The surface that the binder covered on Para-Rep C3, the Rep endonuclease domain of Milk vetch dwarf C3 alphasatellite, was made of strands and their neighbouring loops. Aromatic rings from the strands lay among isoleucines and prolines from the loops, together with several glutamates and a lysine near the C-terminus.

Target sequence: TVQSTCWVFTLNFKGEIPILPFNERVQYACWQHERVGHDHLQGFIQMKAQQSLGQMKAIIPGAHFEKMRALNSDQAKAYAMKEDTRIEGPWEYGKY

Starting minibinder, 76 residues: SSEEMERFIERLKRMSREELIRYLEELLRRARHDPRARRVIERYIRILRNAPEKKKEAVDQYAQMIYRIFKKLEEQ

Predicted starting complex, target first:
Amino acid sequence: TVQSTCWVFTLNFKGEIPILPFNERVQYACWQHERVGHDHLQGFIQMKAQQSLGQMKAIIPGAHFEKMRALNSDQAKAYAMKEDTRIEGPWEYGKY
Amino acid sequence: SSEEMERFIERLKRMSREELIRYLEELLRRARHDPRARRVIERYIRILRNAPEKKKEAVDQYAQMIYRIFKKLEEQ
């Protein structure tokens, strides 16, 4: 089973921007509203401990996740904060 | 600084919903020449008014963005 502390996520939505309910198990997250054909949240999330994909889907139901190695976290964070596709954000939670 | 931001966020977390709305309305008035900041602040106020049960999550989601708006306005 794939496990990681670092993940990139995409959450498609219609209507109101989802409010993400993070808690103390999350070390850091950043995300923003993008629209490339459709509305989605593009984000990076760093957990305090290793998580499986199923555990990540429990945190953000409906999101697609891609595992990231910790050494690539700067690039993943920058991708989630890229300005050229940003409609609103970036929001941030915790400390990177 | 990171410490300044953390103290600011803790202040927001300690406010009641009504106190937070009043604070944001004042911030909105200060941001009269910044349409992007105004849109963010207005959305946050709307969430606090219309979805009071989501107050904690909304504070967590918006706190750092509101801090940045606050700091930008201090520079003016």

Helix 4 of the binder made most of the initial contacts, while helices 1 and 3 each supplied a salt bridge. Every mutant was built from the incumbent, the best design so far, and compared with it. All structures and outcomes were computed predictions, and none was confirmed by experiment.

## Mutant 1: Arg43His

Arg43His ranked worse than the starting design. On helix 3, the arginine had rested against target Ile17 and formed a salt bridge with target Glu88. Histidine is shorter and mostly neutral, so it probably could not maintain that bridge, and the binder's placement became uncertain.

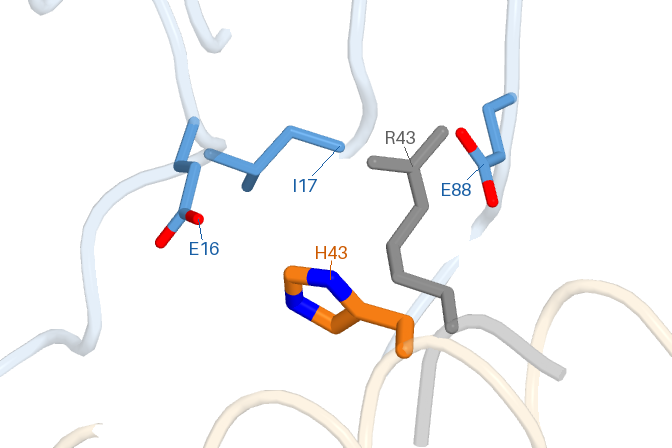
Arg43His is shown with the old side chain in gray, the new one in orange, and target Glu16, Ile17 and Glu88 in blue. The close-ups each come from a single predicted structure, whose polar contacts are dashed; the text counts only contacts that most of the models share.

## Mutant 2: Gln61Thr

Predicted affinity was lower with Gln61Thr. This helix 4 glutamine had touched target Ile19, Trp31 and Trp91 while hydrogen bonding to the backbone of Leu20. No reliable arrangement emerged with threonine, which was probably too short to reach that backbone.

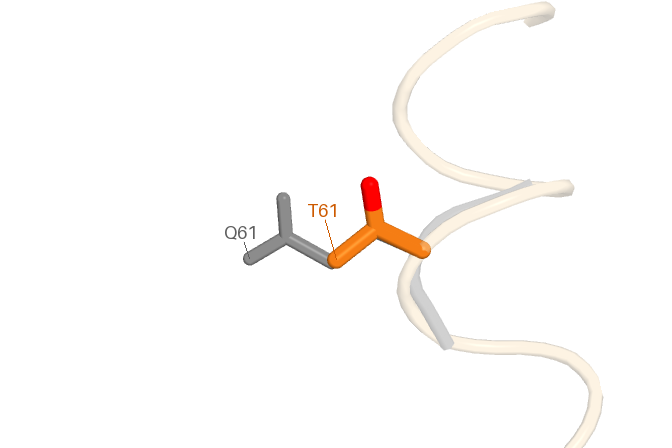
Gln61Thr is shown with the old binder overlaid on the new pose and no target residue near enough to draw.

## Mutant 3: Arg68Tyr

Arg68Tyr was a poorer predicted binder. The helix 4 arginine had paired with target Glu92, and tyrosine offers no positive charge in its place. That loss may explain why the complex was no longer well defined.

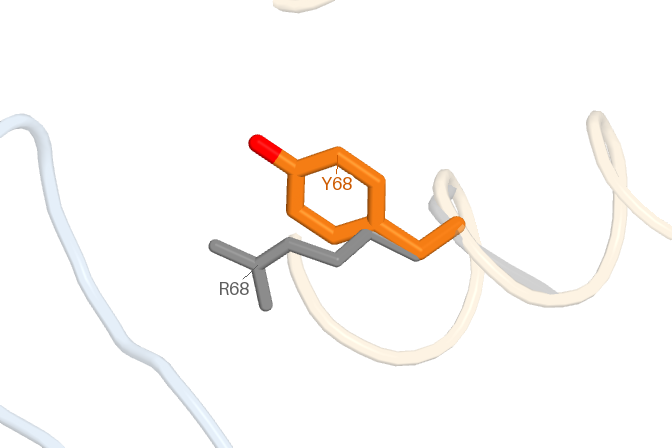
Arg68Tyr appears with the old binder superimposed on the new pose, without nearby target residues.

## Mutant 4: Gln61Leu

The modelled interaction got weaker with Gln61Leu. Although similar to glutamine in size, leucine has no side-chain amide to bond with the backbone of target Leu20. The docking became uncertain, suggesting that nonpolar bulk alone was insufficient here.

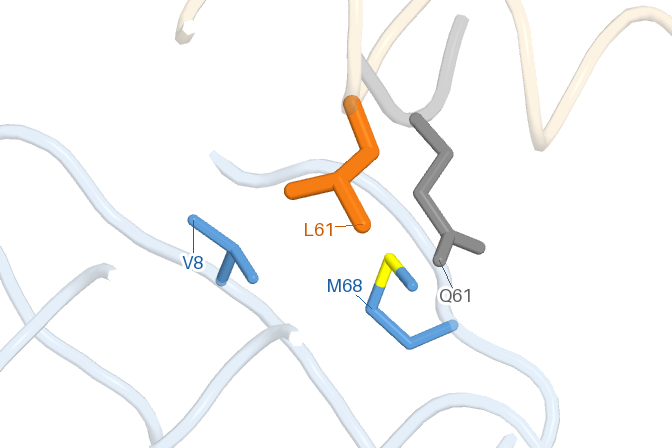
Gln61Leu is drawn near target Val8 and Met68, with the old binder overlaid on the new pose.

## Mutant 5: Met65His

Met65His was predicted to destabilize the complex. From helix 4, the flexible methionine had lain against target Gly89 and Trp91. A rigid, polar ring presumably suited that patch less well, and no dependable binding mode was found.

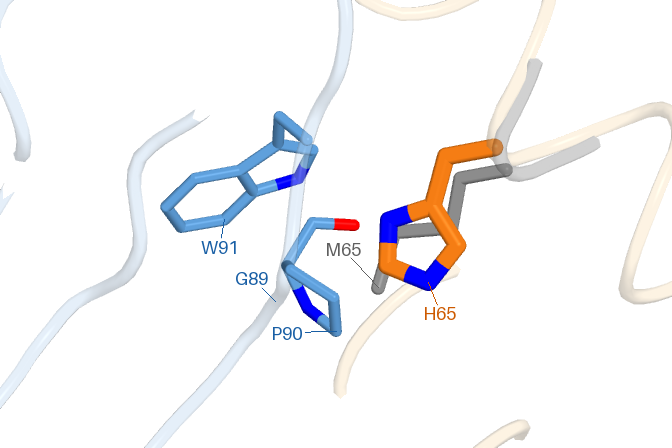
Met65His is shown beside target Gly89, Pro90 and Trp91.

## Mutant 6: Glu6Asp + Lys56Arg

Glu6Asp + Lys56Arg ranked far better and became the incumbent. On helix 1, Asp6 kept the salt bridge to target Lys95 without the glutamate's additional packing. On helix 4, Arg56 hydrogen bonded to the backbone of target Phe22, whereas the lysine had lacked a consistent partner.

Elsewhere, binder Ser2 gained a hydrogen bond to target Lys95, and binder Lys54 settled against target Ile19. The whole binder may have been seated better, but this comparison could not divide the credit between the substitutions.

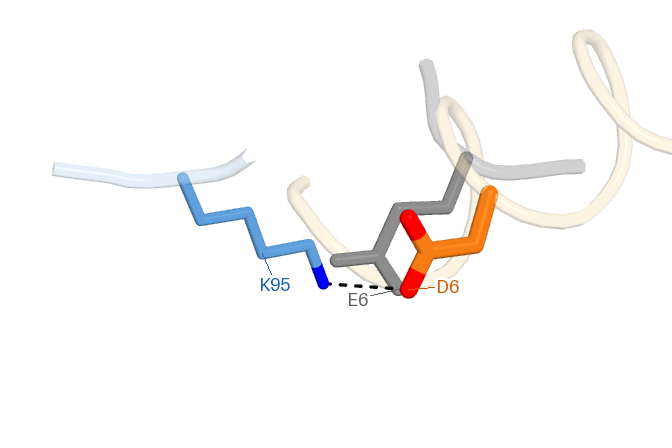
Glu6Asp is shown with target Lys95.

## Mutant 7: Lys54Leu

Lys54Leu had much lower predicted affinity than the new incumbent. The lysine, in a binder loop, had leaned on target Ile19. Leucine would ordinarily suit such a neighbour, so that contact did not explain why the binder lost its defined position.

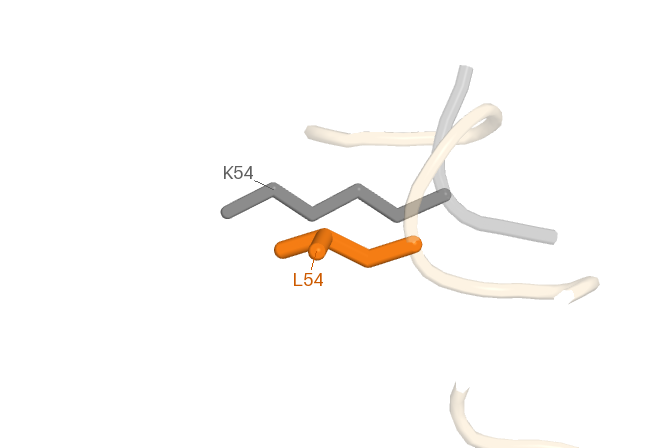
Lys54Leu is shown with the old binder laid over the new pose and no target residue in drawing range.

## Mutant 8: Gln61Phe + Met65Trp

Gln61Phe + Met65Trp greatly weakened the modelled interaction. Binder Gln61 had bonded to the backbone of target Leu20, and binder Met65 had covered target Gly89, Pro90 and Trp91. The larger rings may have crowded the interface, but the geometry was unreliable and neither substitution could yet be blamed alone.

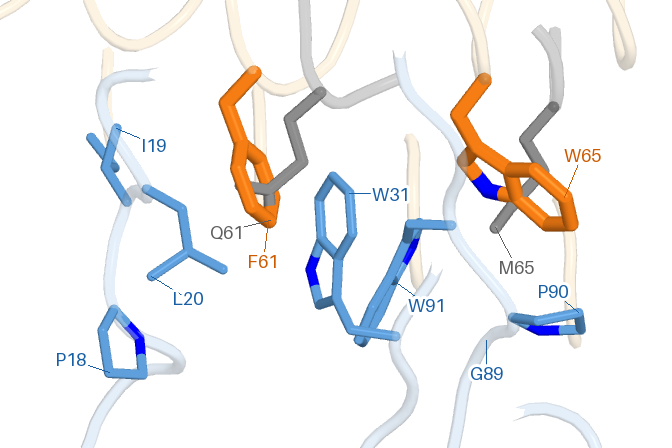
Gln61Phe + Met65Trp is shown among target residues including Ile19, Leu20, Trp31, Pro90 and Trp91.

## Mutant 9: Met65Trp

By itself, Met65Trp ranked far worse. Methionine's fit against target Gly89, Pro90 and Trp91 gave way to an ill-defined complex. Together with the histidine result, this suggested that the patch accommodated a slender, flexible chain better than a ring.

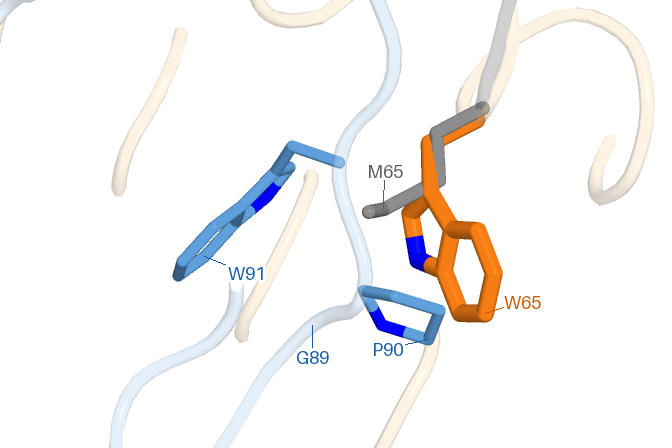
Met65Trp appears with target Gly89, Pro90 and Trp91.

## Mutant 10: Tyr62Leu

Tyr62Leu made a far poorer predicted binder. The helix 4 tyrosine had lain against target Trp91, and with leucine the binder could not be placed reliably. A smaller aliphatic group probably could not reproduce the contact between aromatic rings.

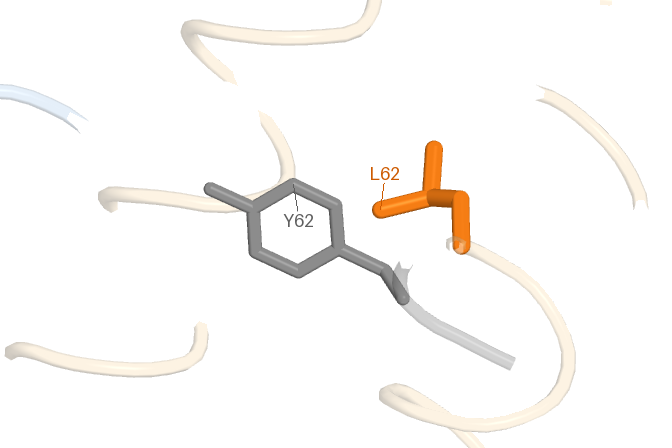
Tyr62Leu is drawn with the old binder superimposed on the new pose and no target residue close by.

## Mutant 11: Ser2Trp + Gln61Tyr

Predicted affinity fell sharply with Ser2Trp + Gln61Tyr. Both original side chains had made hydrogen bonds, Ser2 to target Lys95 and Gln61 to the backbone of target Leu20. Lost bonds or added bulk at either site could have accounted for the uncertain docking.

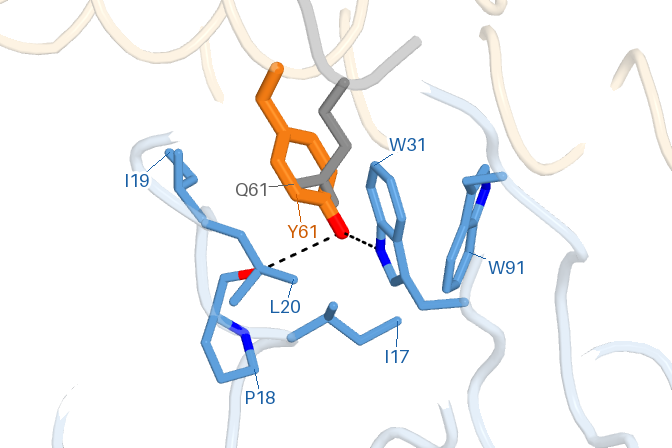
Gln61Tyr is shown with target residues including Ile19, Leu20, Trp31 and Trp91.

## Mutant 12: Gln61Leu

Gln61Leu, now in the Asp6 and Arg56 background, ranked far worse. The binder again lacked a clear position without the glutamine's bond to target Leu20. The contacts gained elsewhere apparently could not compensate.

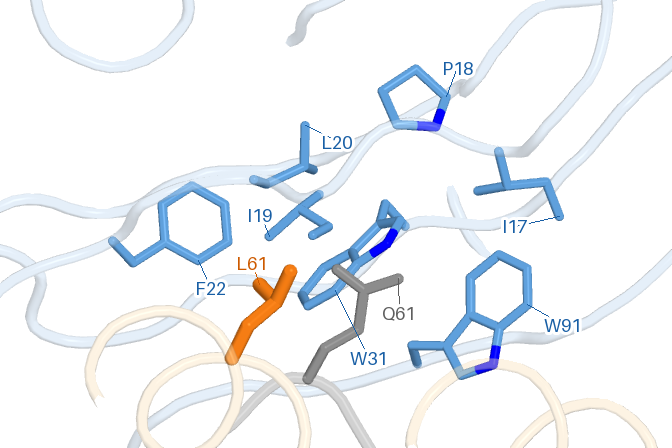
Gln61Leu appears among target residues including Ile19, Leu20, Phe22, Trp31 and Trp91.

## Mutant 13: Arg43Asn + Gln64Val

Arg43Asn + Gln64Val was predicted to destabilize the complex severely. In the incumbent, Arg43 bridged target Glu16 and Glu88, while Gln64 on helix 4 touched target Glu92 and bonded to the backbone of Gly94. Asparagine lacks the charge and valine the polar tip, so either might have caused the loss of a dependable binding mode.

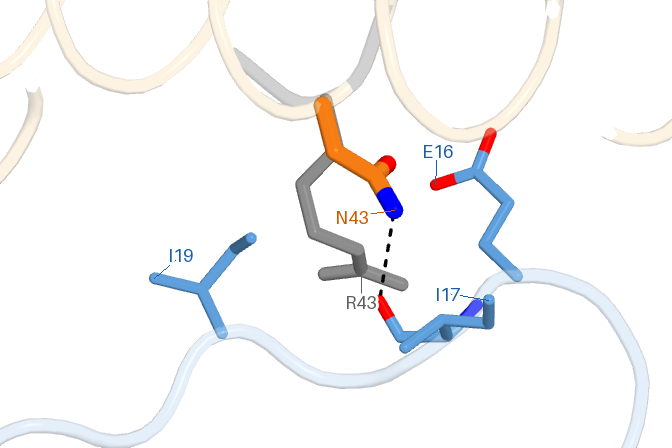
Arg43Asn is shown near target Glu16, Ile17 and Ile19, with the old binder overlaid on the new pose.

## Mutant 14: Gln61Phe

The modelled interaction became much weaker with Gln61Phe alone. The binder adopted a different pose, in which Phe61 met target Met68, Gln75, Ala76 and Tyr79 instead of the site around Leu20 and Trp31. As with threonine and leucine, the likely inference was that the original site favored glutamine's reach and amide.

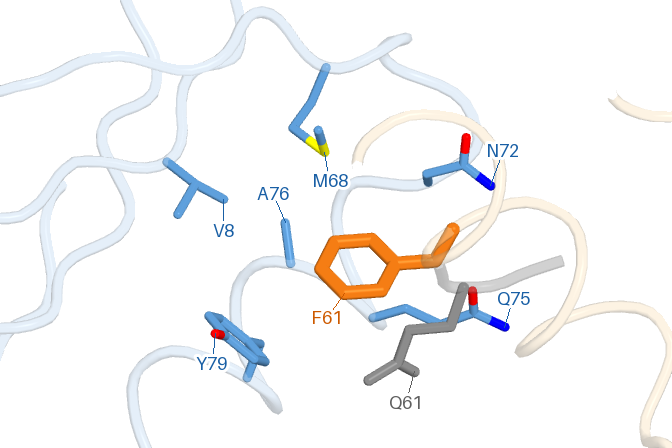
Gln61Phe is shown near target Met68, Gln75, Ala76 and Tyr79, with the old binder laid over the new pose.

## Mutant 15: Tyr62Ile

Tyr62Ile gave much lower predicted affinity. Without the tyrosine against target Trp91, the complex was poorly defined. Isoleucine thus echoed leucine, suggesting that hydrophobicity alone could not replace the phenolic ring.

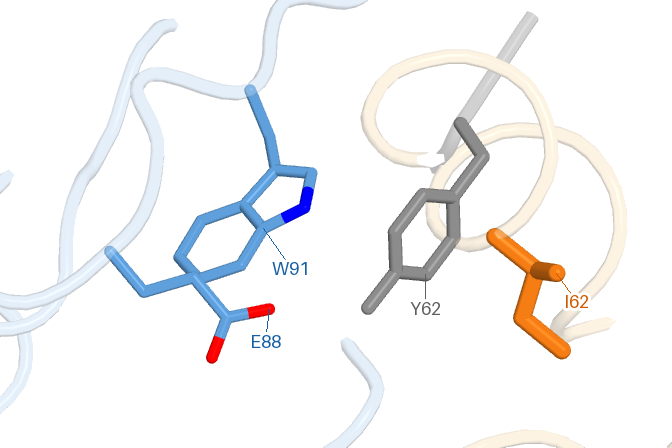
Tyr62Ile is drawn with target Glu88 and Trp91.

## Mutant 16: Arg56Asp

Arg56Asp was a better predicted binder and was carried forward. The arginine's bond to the backbone of target Phe22 disappeared, and aspartate found no lasting partner. Binder Val40 gained contact with target Glu88, as did binder Gln61 with target Leu20 and Phe22. Meanwhile, binder Arg43, Lys54 and Glu57 lost their packing against target Glu88, Ile19 and Pro21, respectively.

A small shift may have seated Gln61 more snugly, although the contacts at position 56 did not themselves explain the gain.

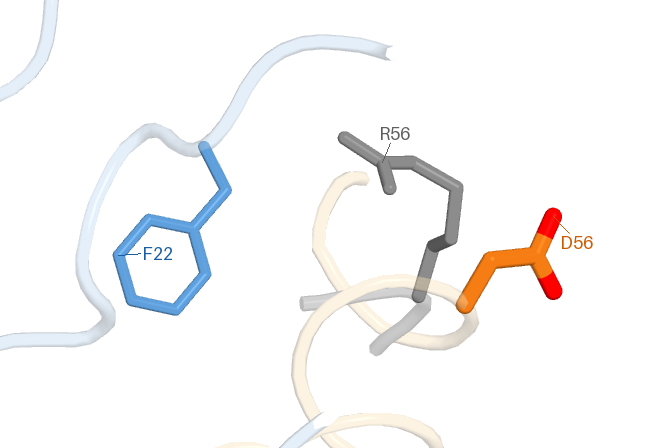
Arg56Asp is shown with target Phe22.

## Mutant 17: Gln64Lys

Gln64Lys ranked slightly better and became the incumbent. Lysine preserved both the contact with target Glu92 and the bond to the backbone of target Gly94. Binder Tyr62 added a hydrogen bond to target Trp91, and binder Met65 picked up contact with target Pro90. A positive charge near Glu92 may have helped, though no salt bridge from Lys64 was seen.

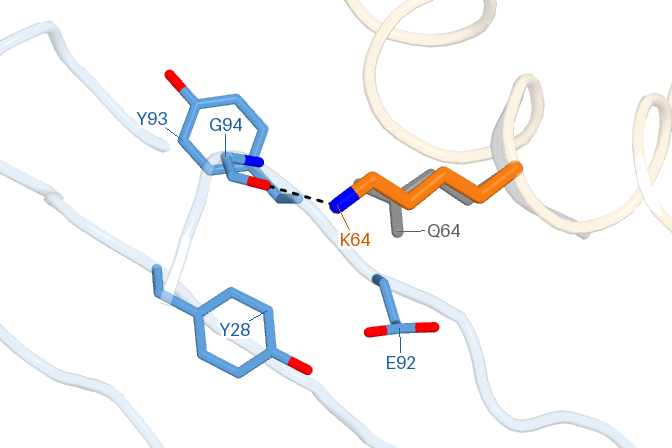
Gln64Lys appears with target Tyr28, Glu92, Tyr93 and Gly94.

## Mutant 18: Asp6Glu

The reversion Asp6Glu lowered predicted affinity. Either acid paired with target Lys95, but the mutant lost a salt bridge between binder Arg39 and target Glu88. The shorter aspartate perhaps held the binder in a position that better suited helix 3.

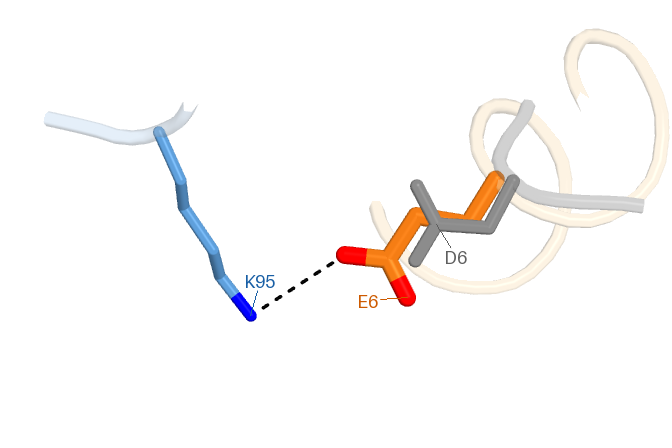
Asp6Glu is drawn beside target Lys95.

## Mutant 19: Glu57Ala + Lys64Gln

Glu57Ala + Lys64Gln ranked far worse. On helix 4, Ala57 touched target Pro21 where glutamate had touched Ile19, and Gln64 stayed against target Glu92 without bonding to Gly94. Binder Asp6 and Arg39 lost their salt bridges, and binder Val40 left target Glu88. New contacts, from binder Lys54 to target Ile19 and from binder Gln61 to target Pro18 and Trp91, evidently did not compensate.

Because exchanging glutamine for lysine had mattered only slightly, Glu57Ala or the combination was the likelier cause, but alanine was never tested alone.

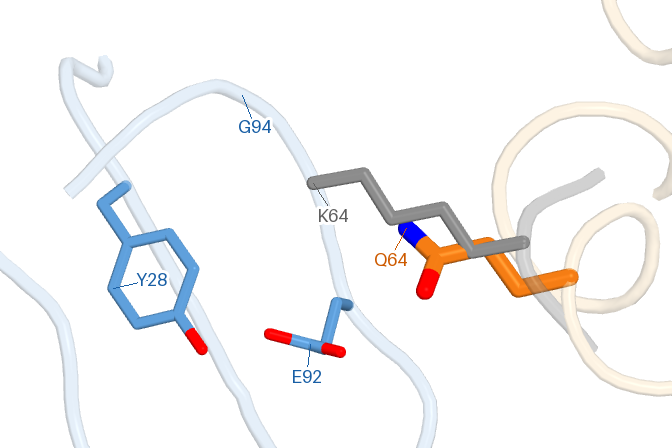
Lys64Gln is shown with target Tyr28, Glu92 and Gly94.

## The final design

Mutant 17 was the best overall and ranked far better than the start, from which it differed by Glu6Asp + Lys56Asp + Gln64Lys. Its interface was predicted with confidence.

Final sequence: SSEEMDRFIERLKRMSREELIRYLEELLRRARHDPRARRVIERYIRILRNAPEKKDEAVDQYAKMIYRIFKKLEEQ

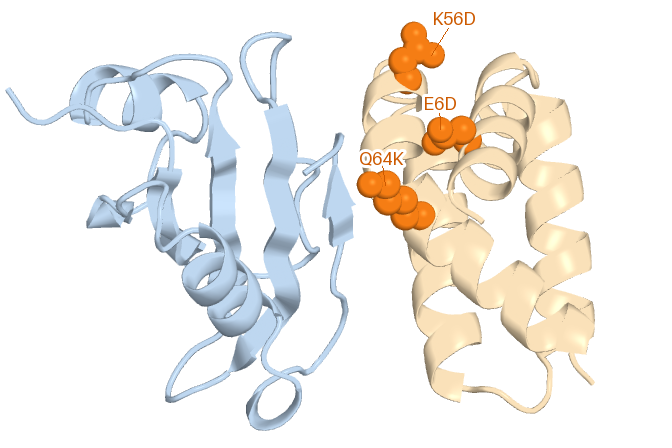
The final complex is shown with the target in pale blue, the binder in pale orange, and side chains that differ from the start as orange spheres.

## What the target wanted

At the centre of the interface, the predictions favored closely fitting side chains on binder helix 4. These were glutamine at 61 to bond with the backbone of target Leu20, tyrosine at 62 against target Ile19 and Trp91, and flexible methionine at 65 across target Gly89 to Trp91. Binder position 64 suited a long hydrogen bond donor reaching target Gly94, with lysine slightly ahead of glutamine.

Around that centre, they favored complementary charges. Binder arginines at 39, 43 and 46 engaged the acidic pair of target Glu16 and Glu88, binder Arg68 met target Glu92, and a short acid at binder position 6 met target Lys95. For less clear reasons, the binder also fared better with aspartate than arginine at 56, and with lysine than leucine at 54.

The predictions argued against replacing binder Gln61, putting rings at 65 or branched aliphatic residues at 62, and removing the positive charge at 43 or 68. Even on this aromatic surface, they favored well-placed polar groups over added hydrophobic bulk.